User: The target is a BolA family transcriptional regulator from Gammaproteobacteria.

Target sequence: MLSETVKRRIQEALPDAAITIKGEGCSLEALVISEAFAGKSRIQQHRMVMERVKDLIASGELHALSVTTYTPEDWAGRGRE

Starting antibody Fv: VH: QVQLQESGPGLVKPSETLSLTCTVSGFSVAAGQLHWVRQAPGKGLEWLGVILDPRKAYYNTPFTSRLTISVDTSKNQFSLKLSSVTAADTAVYYCARLVSEGGDHWGQGTLVTVSS VL: EIVLTQSPDFQSVTPKEKVTITCRASQSVRNDLHWYQQKPDQSPKLLIKHASTLQSGIPSRFSGSGSGTDFTLTINSLEAEDAATYYCQQDSSSPITFGQGTKLEIK

Here is the predicted structure of the unmutated complex.
């Protein structure tokens, strides 16, 4: 479904990412954990994810995607979702 | 092709709220990554903030208490509200999409003067 | 906050000469340093992203180099249309910051 499509798009760009998609319908939340975020600002990390689904947002299939990003190290150190 | 265009009042009284709108075409504001940058006359560029998605905005530190960036997806617009303005807020205001895979896109800029 | 300090603030240059502008960051920005050109009454224009990647439509006389804290923009044979103010910008860390600008004039 849409969440599977969103996850696949992000996974293709970030093959080693751990991705959790939450929400119902066309307004989703993504938690993305990847070493590729190391040394990048929040703005850069968001850009890396959002660029993957911008056409889905433009077409209206995806109304909104809220993105939260971590490196594996930051995720382990903070212990949060 | 992506286009951004600022609009709003060119004159605002001190202590009031500066309100600007950026109209976007060729790109959906729901995808986020929408910035406001300003430039006081004869001065350099100052980043004000970004909205990363419709609900998540980050503001430059001096503006955290006065600045709100929001989106209107139905009109494909995003906006800036800056409260309690002074003469120091007189500037050309730009909306922009910065350093994407497709490059940069900037509005033409709009001068806002804060004066009695 | 990362402070970007450009040098020089102002330079008047003879056409066809080489121009070098530097940008120093108060802490490492890795390669997340970008260069902009701004002409009077115009929006900034991205010339180079990620220290050295020349943008489409920008003349090859423009080049960038550096990483970490020290960056250079080079114009190898200055043209009259290159008279402008140049800014470096980093997005390695929030908030996004710009250098104070370097104004180039043509003699």
């Amino acid at each position: 479904m849409l969440s599977e499509t969103v996850k696949r798009r992000i996974q293709e760009a970030l093959p080693d990412a751990a991705i959790t998609i939450k929400g119902e319908g066309c307004s989703l939340e993504a938690l993305v954990i990847s070493e590729a975020f190391a040394g990048k600002s929040r703005i850069q990390q968001h850009r890396m994810v959002m660029e993957r689904v911008k056409d889905l947002i433009a077409s209206g299939e995806l109304h909104a995607l809220s993105v939260t990003t971590y490196t594996p190290e930051d995720w382990a150190g903070r212990g949060r979702e | 092709q992506v286009q951004l265009q600022e609009s709003g009042p060119g004159l605002v009284k001190p202590s009031e709220t500066l309100s600007l709108t950026c109209t976007v075409s060729g790109f959906s504001v729901a995808a986020g990554q929408l910035h406001w940058v300003r430039q006081a006359p004869g001065k350099g560029l100052e980043w004000l903030g970004v909205i990363l998605d419709p609900r998540k905005a980050y503001y430059n530190t001096p503006f955290t208490s006065r600045l709100t960036i929001s989106v209107d997806t139905s009109k494909n617009q995003f906006s800036l509200k800056l409260s309690s303005v002074t003469a120091a807020d007189t500037a050309v205001y730009y909306c922009a999409r910065l350093v994407s895979e497709g490059g940069d896109h900037w509005g033409q800029g709009t001068l806002v003067t804060v004066s009695s | 906050e990362i402070v970007l300090t450009q040098s020089p603030d102002f330079q008047s240059v003879t056409p066809k000469e080489k121009v070098t502008i530097t940008c120093r960051a108060s802490q490492s920005v890795r390669n997340d340093l970008h260069w902009y050109q701004q002409k009077p009454d115009q929006s900034p224009k991205l010339l180079i992203k990620h220290a050295s990647t020349l943008q489409s439509g920008i003349p090859s006389r423009f080049s960038g180099s550096g990483s970490g804290t020290d960056f250079t923009l080079t114009i190898n044979s200055l043209e009259a249309e290159d008279a402008a103010t140049y800014y470096c910008q980093q997005d390695s860390s929030s908030p996004i910051t710009f250098g104070q600008g370097t104004k180039l004039e043509i003699k």

Expert: Every structure and every effect on binding here is a computational prediction, not a measurement.

User: Numbering each chain sequentially, the first step is heavy-chain V99L. What happens?

Expert: Predicted binding is greatly improved, and this becomes the working design. In CDR-H3, the backbone of Val99 hydrogen bonds to target Arg47, whereas the larger leucine only grazes it. The backbone of light-chain Asp91 gains a hydrogen bond to target Gln44, while heavy-chain Leu98 loses its bond to target Arg47 and heavy-chain Ser28 eases off target Ile57. These contacts do not explain so large a gain.

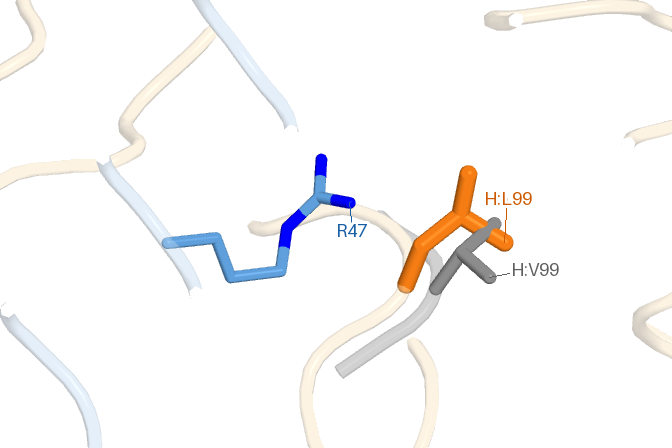
Heavy-chain V99L beside target Arg47, with the old side chain in gray, the new one in orange and the target in blue. Each close-up shows one of several predicted models, with close polar atoms joined by dashes; the discussion ignores those that don't recur across predictions.

User: What about heavy-chain V50M/L52N?

Expert: The modelled interaction gets much weaker, so the pair is dropped. In the working design, both CDR-H2 residues rest against target Ile43, and Leu52 also meets target His46 through packing and a backbone hydrogen bond. The variant cannot be placed reliably on the target, so its contacts are unknown. A longer methionine and a polar asparagine may spoil a close hydrophobic fit, but their effects cannot be separated.

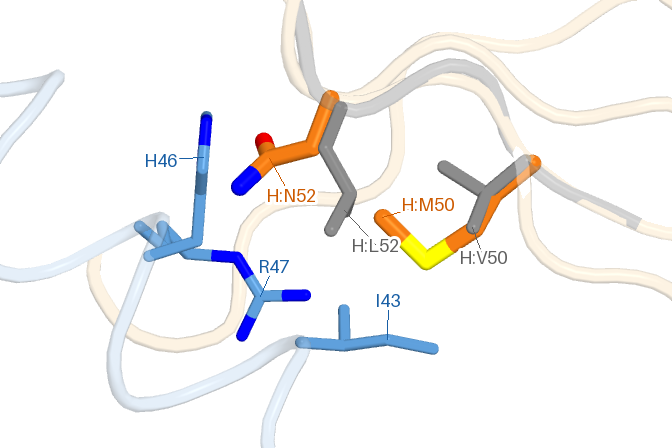
Heavy-chain V50M/L52N laid onto the earlier design's pose, with target Ile43, His46 and Arg47.

User: How does heavy-chain K56N fare?

Expert: Predicted affinity increases, and the mutation is carried forward. Lys56 in CDR-H2 lies against target Val67 and hydrogen bonds to target Thr68. Asparagine bonds to the backbone of that valine instead, and its short amide plausibly suits the edge of a strand. Elsewhere, heavy-chain Glu101 gains a salt bridge to target Lys54 and heavy-chain Leu99 a backbone bond to target Arg47. Heavy-chain Arg97 no longer sits near the like charge of target Lys54, though heavy-chain Asp53 loses its packing with target Leu65.

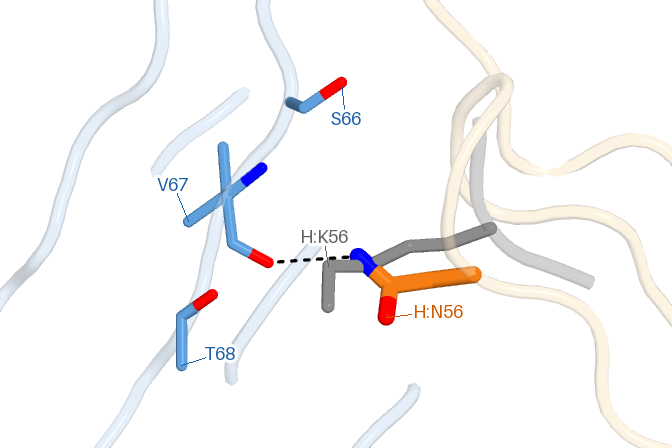
Heavy-chain K56N with target Ser66, Val67 and Thr68.

User: And heavy-chain L52E together with light-chain S92R?

Expert: Predicted binding is reduced, and neither is kept. Heavy-chain Glu52 forms a salt bridge with target Arg42 and still contacts target His46, but gives up leucine's packing against target Ile43. Light-chain Arg92 hydrogen bonds to the backbone at target Gly39 and Ser41, where serine made little contact, but brings its charge near target Lys40. Heavy-chain Gln33 also loses its hydrogen bonds to target Ile43, His46 and Arg47. Lost packing, lost bonds or repulsion could each outweigh the new contacts.

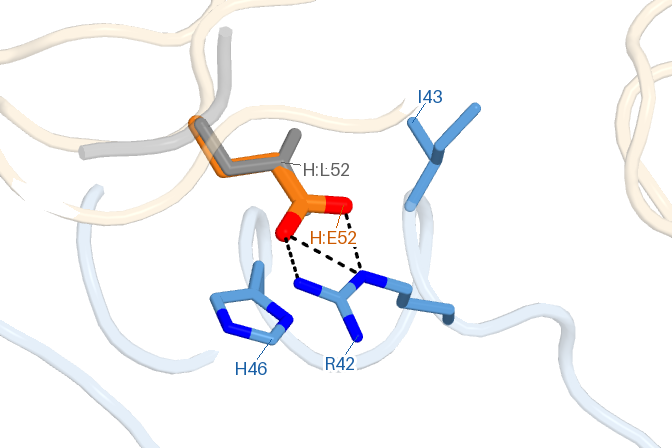
Heavy-chain L52E with target Arg42, Ile43 and His46.

User: What comes of heavy-chain Y58I with light-chain R30S?

Expert: The modelled interaction gets stronger, and both join the working design. Heavy-chain Ile58 lies against target Arg42, as the tyrosine did. In CDR-L1, Ser30 gives up arginine's packing and hydrogen bond at target Gly39. Heavy-chain Gln33 and Leu99 also lose hydrogen bonds to target Arg47. The contacts offer no clear reason for the gain, and neither mutation can take the credit alone.

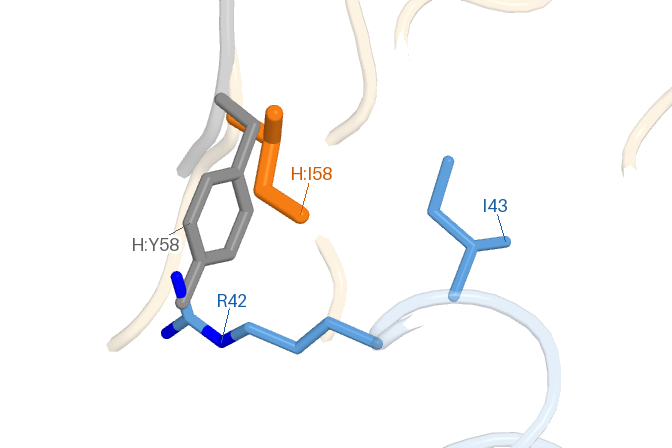
Heavy-chain Y58I with target Arg42 and Ile43.

User: What does light-chain S92T do?

Expert: It leaves predicted binding essentially unchanged, so serine stays. Ser92 in CDR-L3 skims target Gly39, Lys40, Ser41 and Gln44. Threonine makes a hydrogen bond with target Ser41, but this runs between the backbones and does not involve the added methyl group.

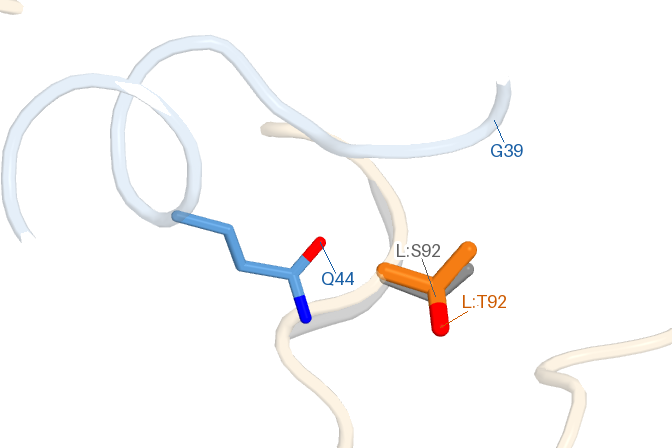
Light-chain S92T with target Gly39 and Gln44.

User: How about heavy-chain A57E/R97Q?

Expert: Predicted affinity holds about level, and the pair is not adopted. Heavy-chain position 57 only brushes target Arg42 as either alanine or glutamate. In CDR-H3, Gln97 loses arginine's salt bridge with target Glu51, while Leu99 regains its backbone bond to target Arg47. The bridge may be dispensable, although compensation is possible in a double mutation.

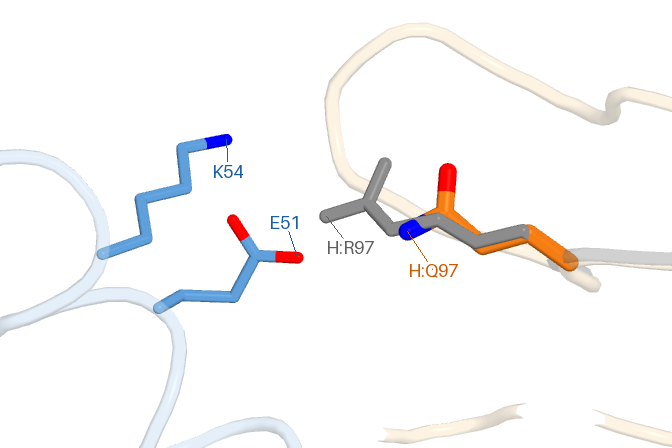
Heavy-chain R97Q with target Glu51 and Lys54.

User: What happens with light-chain S93P/I96L?

Expert: Predicted affinity decreases, so the working design stands. Light-chain Ile96 sits against target Ile43, which the differently branched leucine hardly reaches. Light-chain position 93 has only glancing contact with target Ser41 before and after, though neighbouring Ser92 gains a backbone bond to that residue. Looser hydrophobic packing is a plausible cause, but proline's constraint on the loop could also matter.

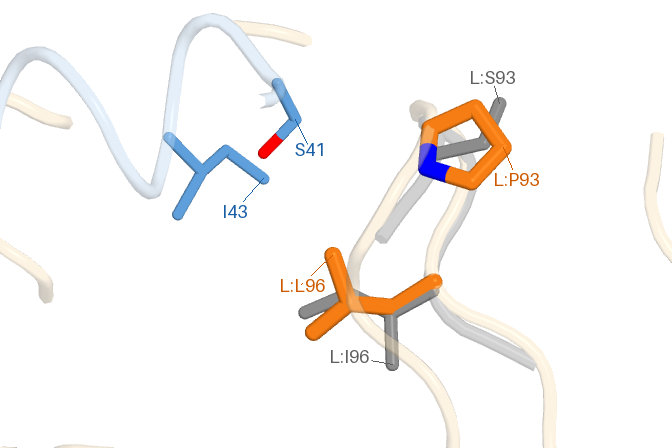
Light-chain S93P/I96L with target Ser41 and Ile43.

User: The next step is heavy-chain N56P. What is the result?

Expert: The modelled interaction gets weaker, and asparagine is retained. Heavy-chain Asn56 hydrogen bonds to target Arg42 and the backbone of target Val67, while proline makes no lasting contact. Nearby, heavy-chain Asp53 and Arg55 come off target Ser66, and that arginine loses its salt bridge with target Glu29. Proline lacks the amide side chain and restricts the backbone, so it probably unsettles this stretch of CDR-H2. New contacts from CDR-H3 to target Arg47 and Glu51 do not make up for it.

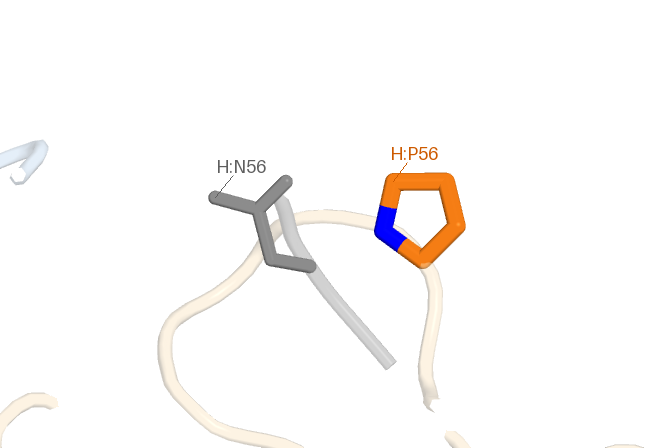
Heavy-chain N56P, with the old binder laid onto the new pose.

User: And heavy-chain A57Q?

Expert: Predicted binding is about the same, so alanine remains. It scarcely reaches target Arg42, and glutamine finds no consistent partner. Together with the earlier glutamate, this suggests the side chain here contributes little.

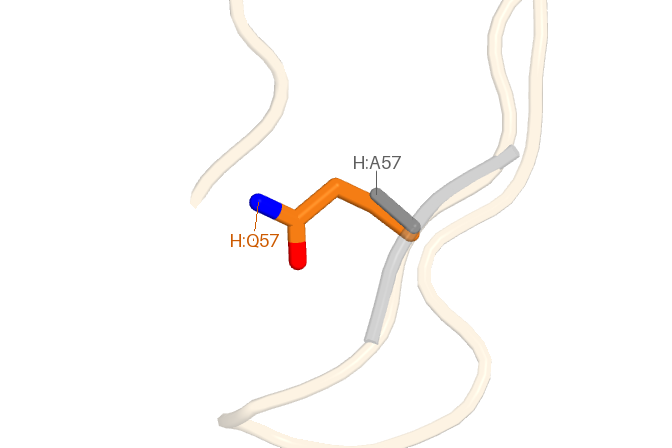
Close-up of heavy-chain A57Q.

User: What does heavy-chain E101R do?

Expert: Predicted affinity decreases sharply, and the mutation is discarded. Glu101 in CDR-H3 forms a salt bridge with target Arg52 and lies against target Glu51 despite their like charges. Arginine puts a positive charge beside target Arg52, and heavy-chain Arg97 loses its bridge to target Glu51 as well. Turning attraction into repulsion is the likelier cause, since heavy-chain A57E/R97Q removes that other bridge at no evident cost.

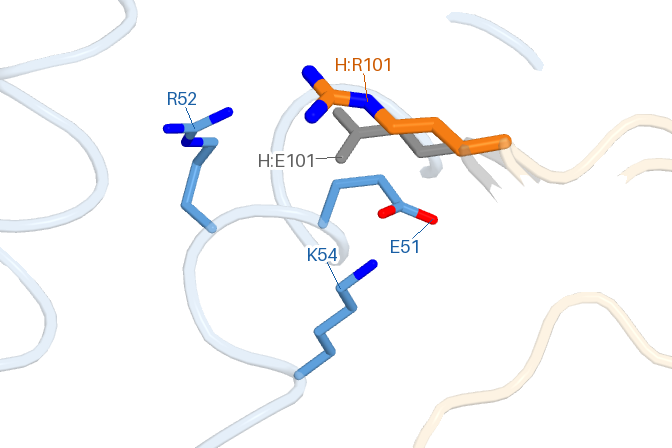
Heavy-chain E101R with target Glu51, Arg52 and Lys54.

User: How does heavy-chain S28T compare?

Expert: The modelled interaction is about as strong as before, so it is not kept. Ser28 in CDR-H1 just grazes target Ile57, and threonine settles against it. However, heavy-chain Ala31 loses its own contact with that isoleucine, so one contact may simply replace another. The bridge from heavy-chain Arg97 to target Glu51 also disappears.

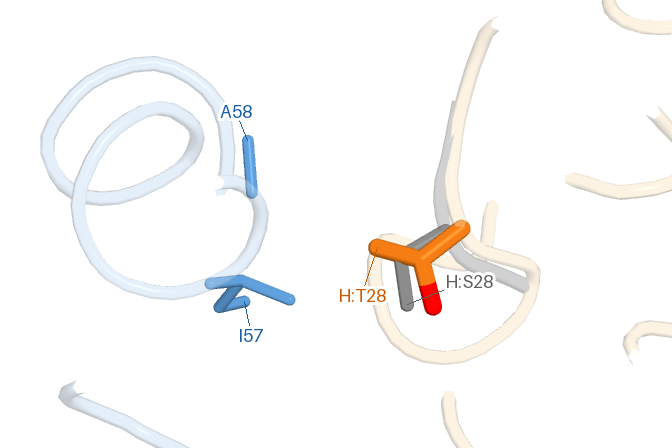
Heavy-chain S28T with target Ile57 and Ala58.

User: And the combination, heavy-chain S28T/G102D?

Expert: Predicted binding is effectively unchanged, and the working design stays. Heavy-chain Thr28 again displaces Ala31 as the partner of target Ile57, while heavy-chain position 102 has no stable contact as glycine or aspartate. Heavy-chain Leu99 gains a backbone bond to target Arg47, light-chain Asp91 loses its backbone bond to target Gln44, and heavy-chain Arg97 loses its bridge. The aspartate appears to add nothing.

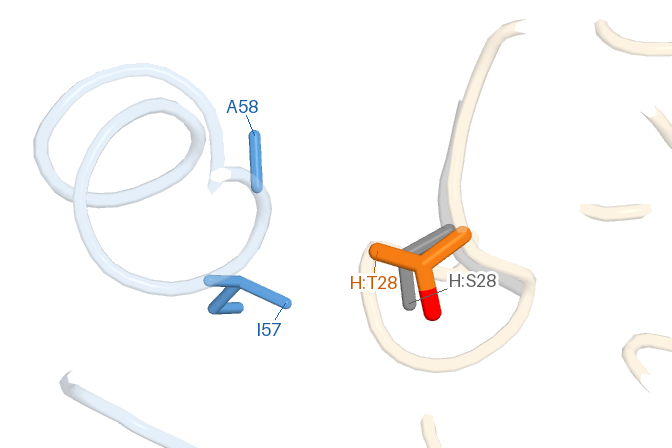
Heavy-chain S28T, from the S28T/G102D variant, with target Ile57 and Ala58.

User: What about heavy-chain R97G?

Expert: Predicted affinity hardly moves, and arginine stays. Glycine removes the salt bridge to target Glu51, this time without a second mutation, which supports the idea that the bridge contributes little. Heavy-chain Asn56 also loses its bond to the backbone of target Val67, so that bond alone probably does not explain asparagine's value.

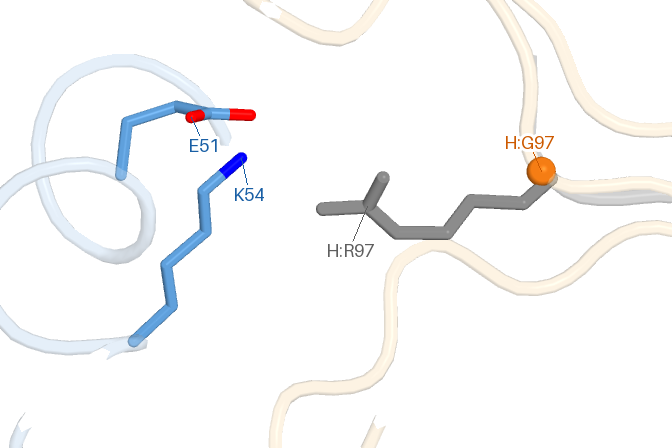
Heavy-chain R97G with target Glu51 and Lys54.

User: What follows from heavy-chain S28N?

Expert: There is no real change in predicted binding, so serine is retained. Asparagine rests against target Ile57 and hydrogen bonds to its backbone, where serine barely reaches, while heavy-chain Asn56 again loses its bond to target Val67. As with threonine, closer contact here brings no net benefit.

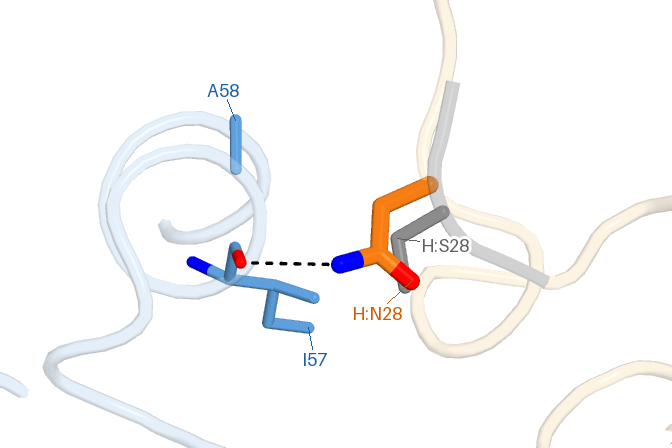
Heavy-chain S28N with target Ile57 and Ala58.

User: And light-chain S94D?

Expert: The modelled interaction keeps roughly the same strength, and the mutation is left out. Ser94 in CDR-L3 lightly touches target Ser41, whereas aspartate hydrogen bonds to the backbone of target Arg42 and lies against target Ile43. The cost of stripping water from a carboxylate may offset those contacts.

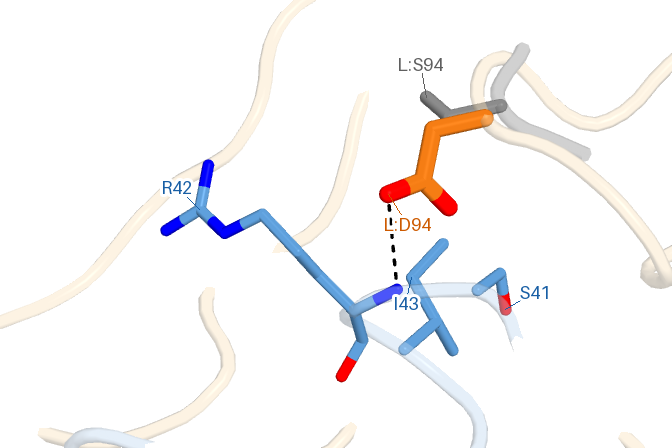
Light-chain S94D with target Ser41, Arg42 and Ile43.

User: Which design is best overall?

Expert: It is the one carrying heavy-chain K56N/Y58I/V99L and light-chain R30S. Its predicted binding is greatly improved over the start, and its interface is modelled with confidence.

Its sequence: VH: QVQLQESGPGLVKPSETLSLTCTVSGFSVAAGQLHWVRQAPGKGLEWLGVILDPRNAIYNTPFTSRLTISVDTSKNQFSLKLSSVTAADTAVYYCARLLSEGGDHWGQGTLVTVSS VL: EIVLTQSPDFQSVTPKEKVTITCRASQSVSNDLHWYQQKPDQSPKLLIKHASTLQSGIPSRFSGSGSGTDFTLTINSLEAEDAATYYCQQDSSSPITFGQGTKLEIK

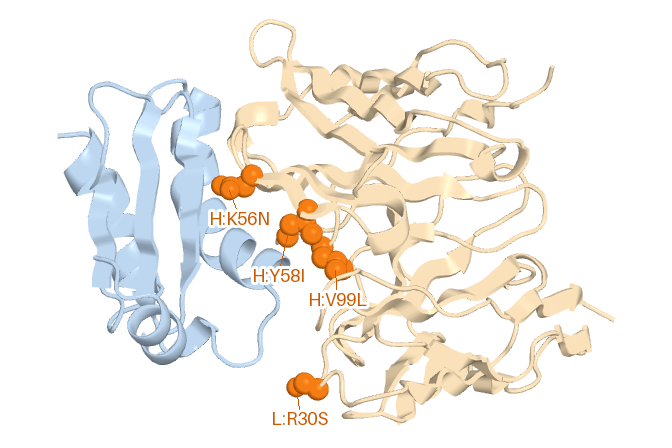
The whole final complex, with the target in pale blue, the binder in pale orange and the side chains that differ from the start as orange spheres.

User: What does this target want from a binder?

Expert: The predictions favor hydrophobic side chains around target Ile43, supplied by heavy-chain Trp47, Val50 and Leu52 and light-chain Ile96, although the evidence comes from paired mutations. Polar residues, untested by these steps, meet the rest of that helix: heavy-chain Gln33 and Asp53 at target His46, light-chain Asp32 at target Gln44, and light-chain Asp91 at target Gln44 and Arg47.

Single mutations give the clearest preferences, all in the heavy chain: leucine over valine at 99, asparagine over lysine or proline at 56 beside the target's strand, and glutamate over arginine at 101, facing target Arg52. Heavy-chain Ile58 and light-chain Ser30 are favored as a pair.

The predictions argue against a positive charge facing target Arg52, proline at heavy-chain 56, and polar or reshaped side chains in the cluster around target Ile43. They are largely indifferent to the mutations tried at heavy-chain 28, 57, 97 and 102 and light-chain 94, so an extra hydrogen bond or salt bridge does not by itself imply higher predicted affinity.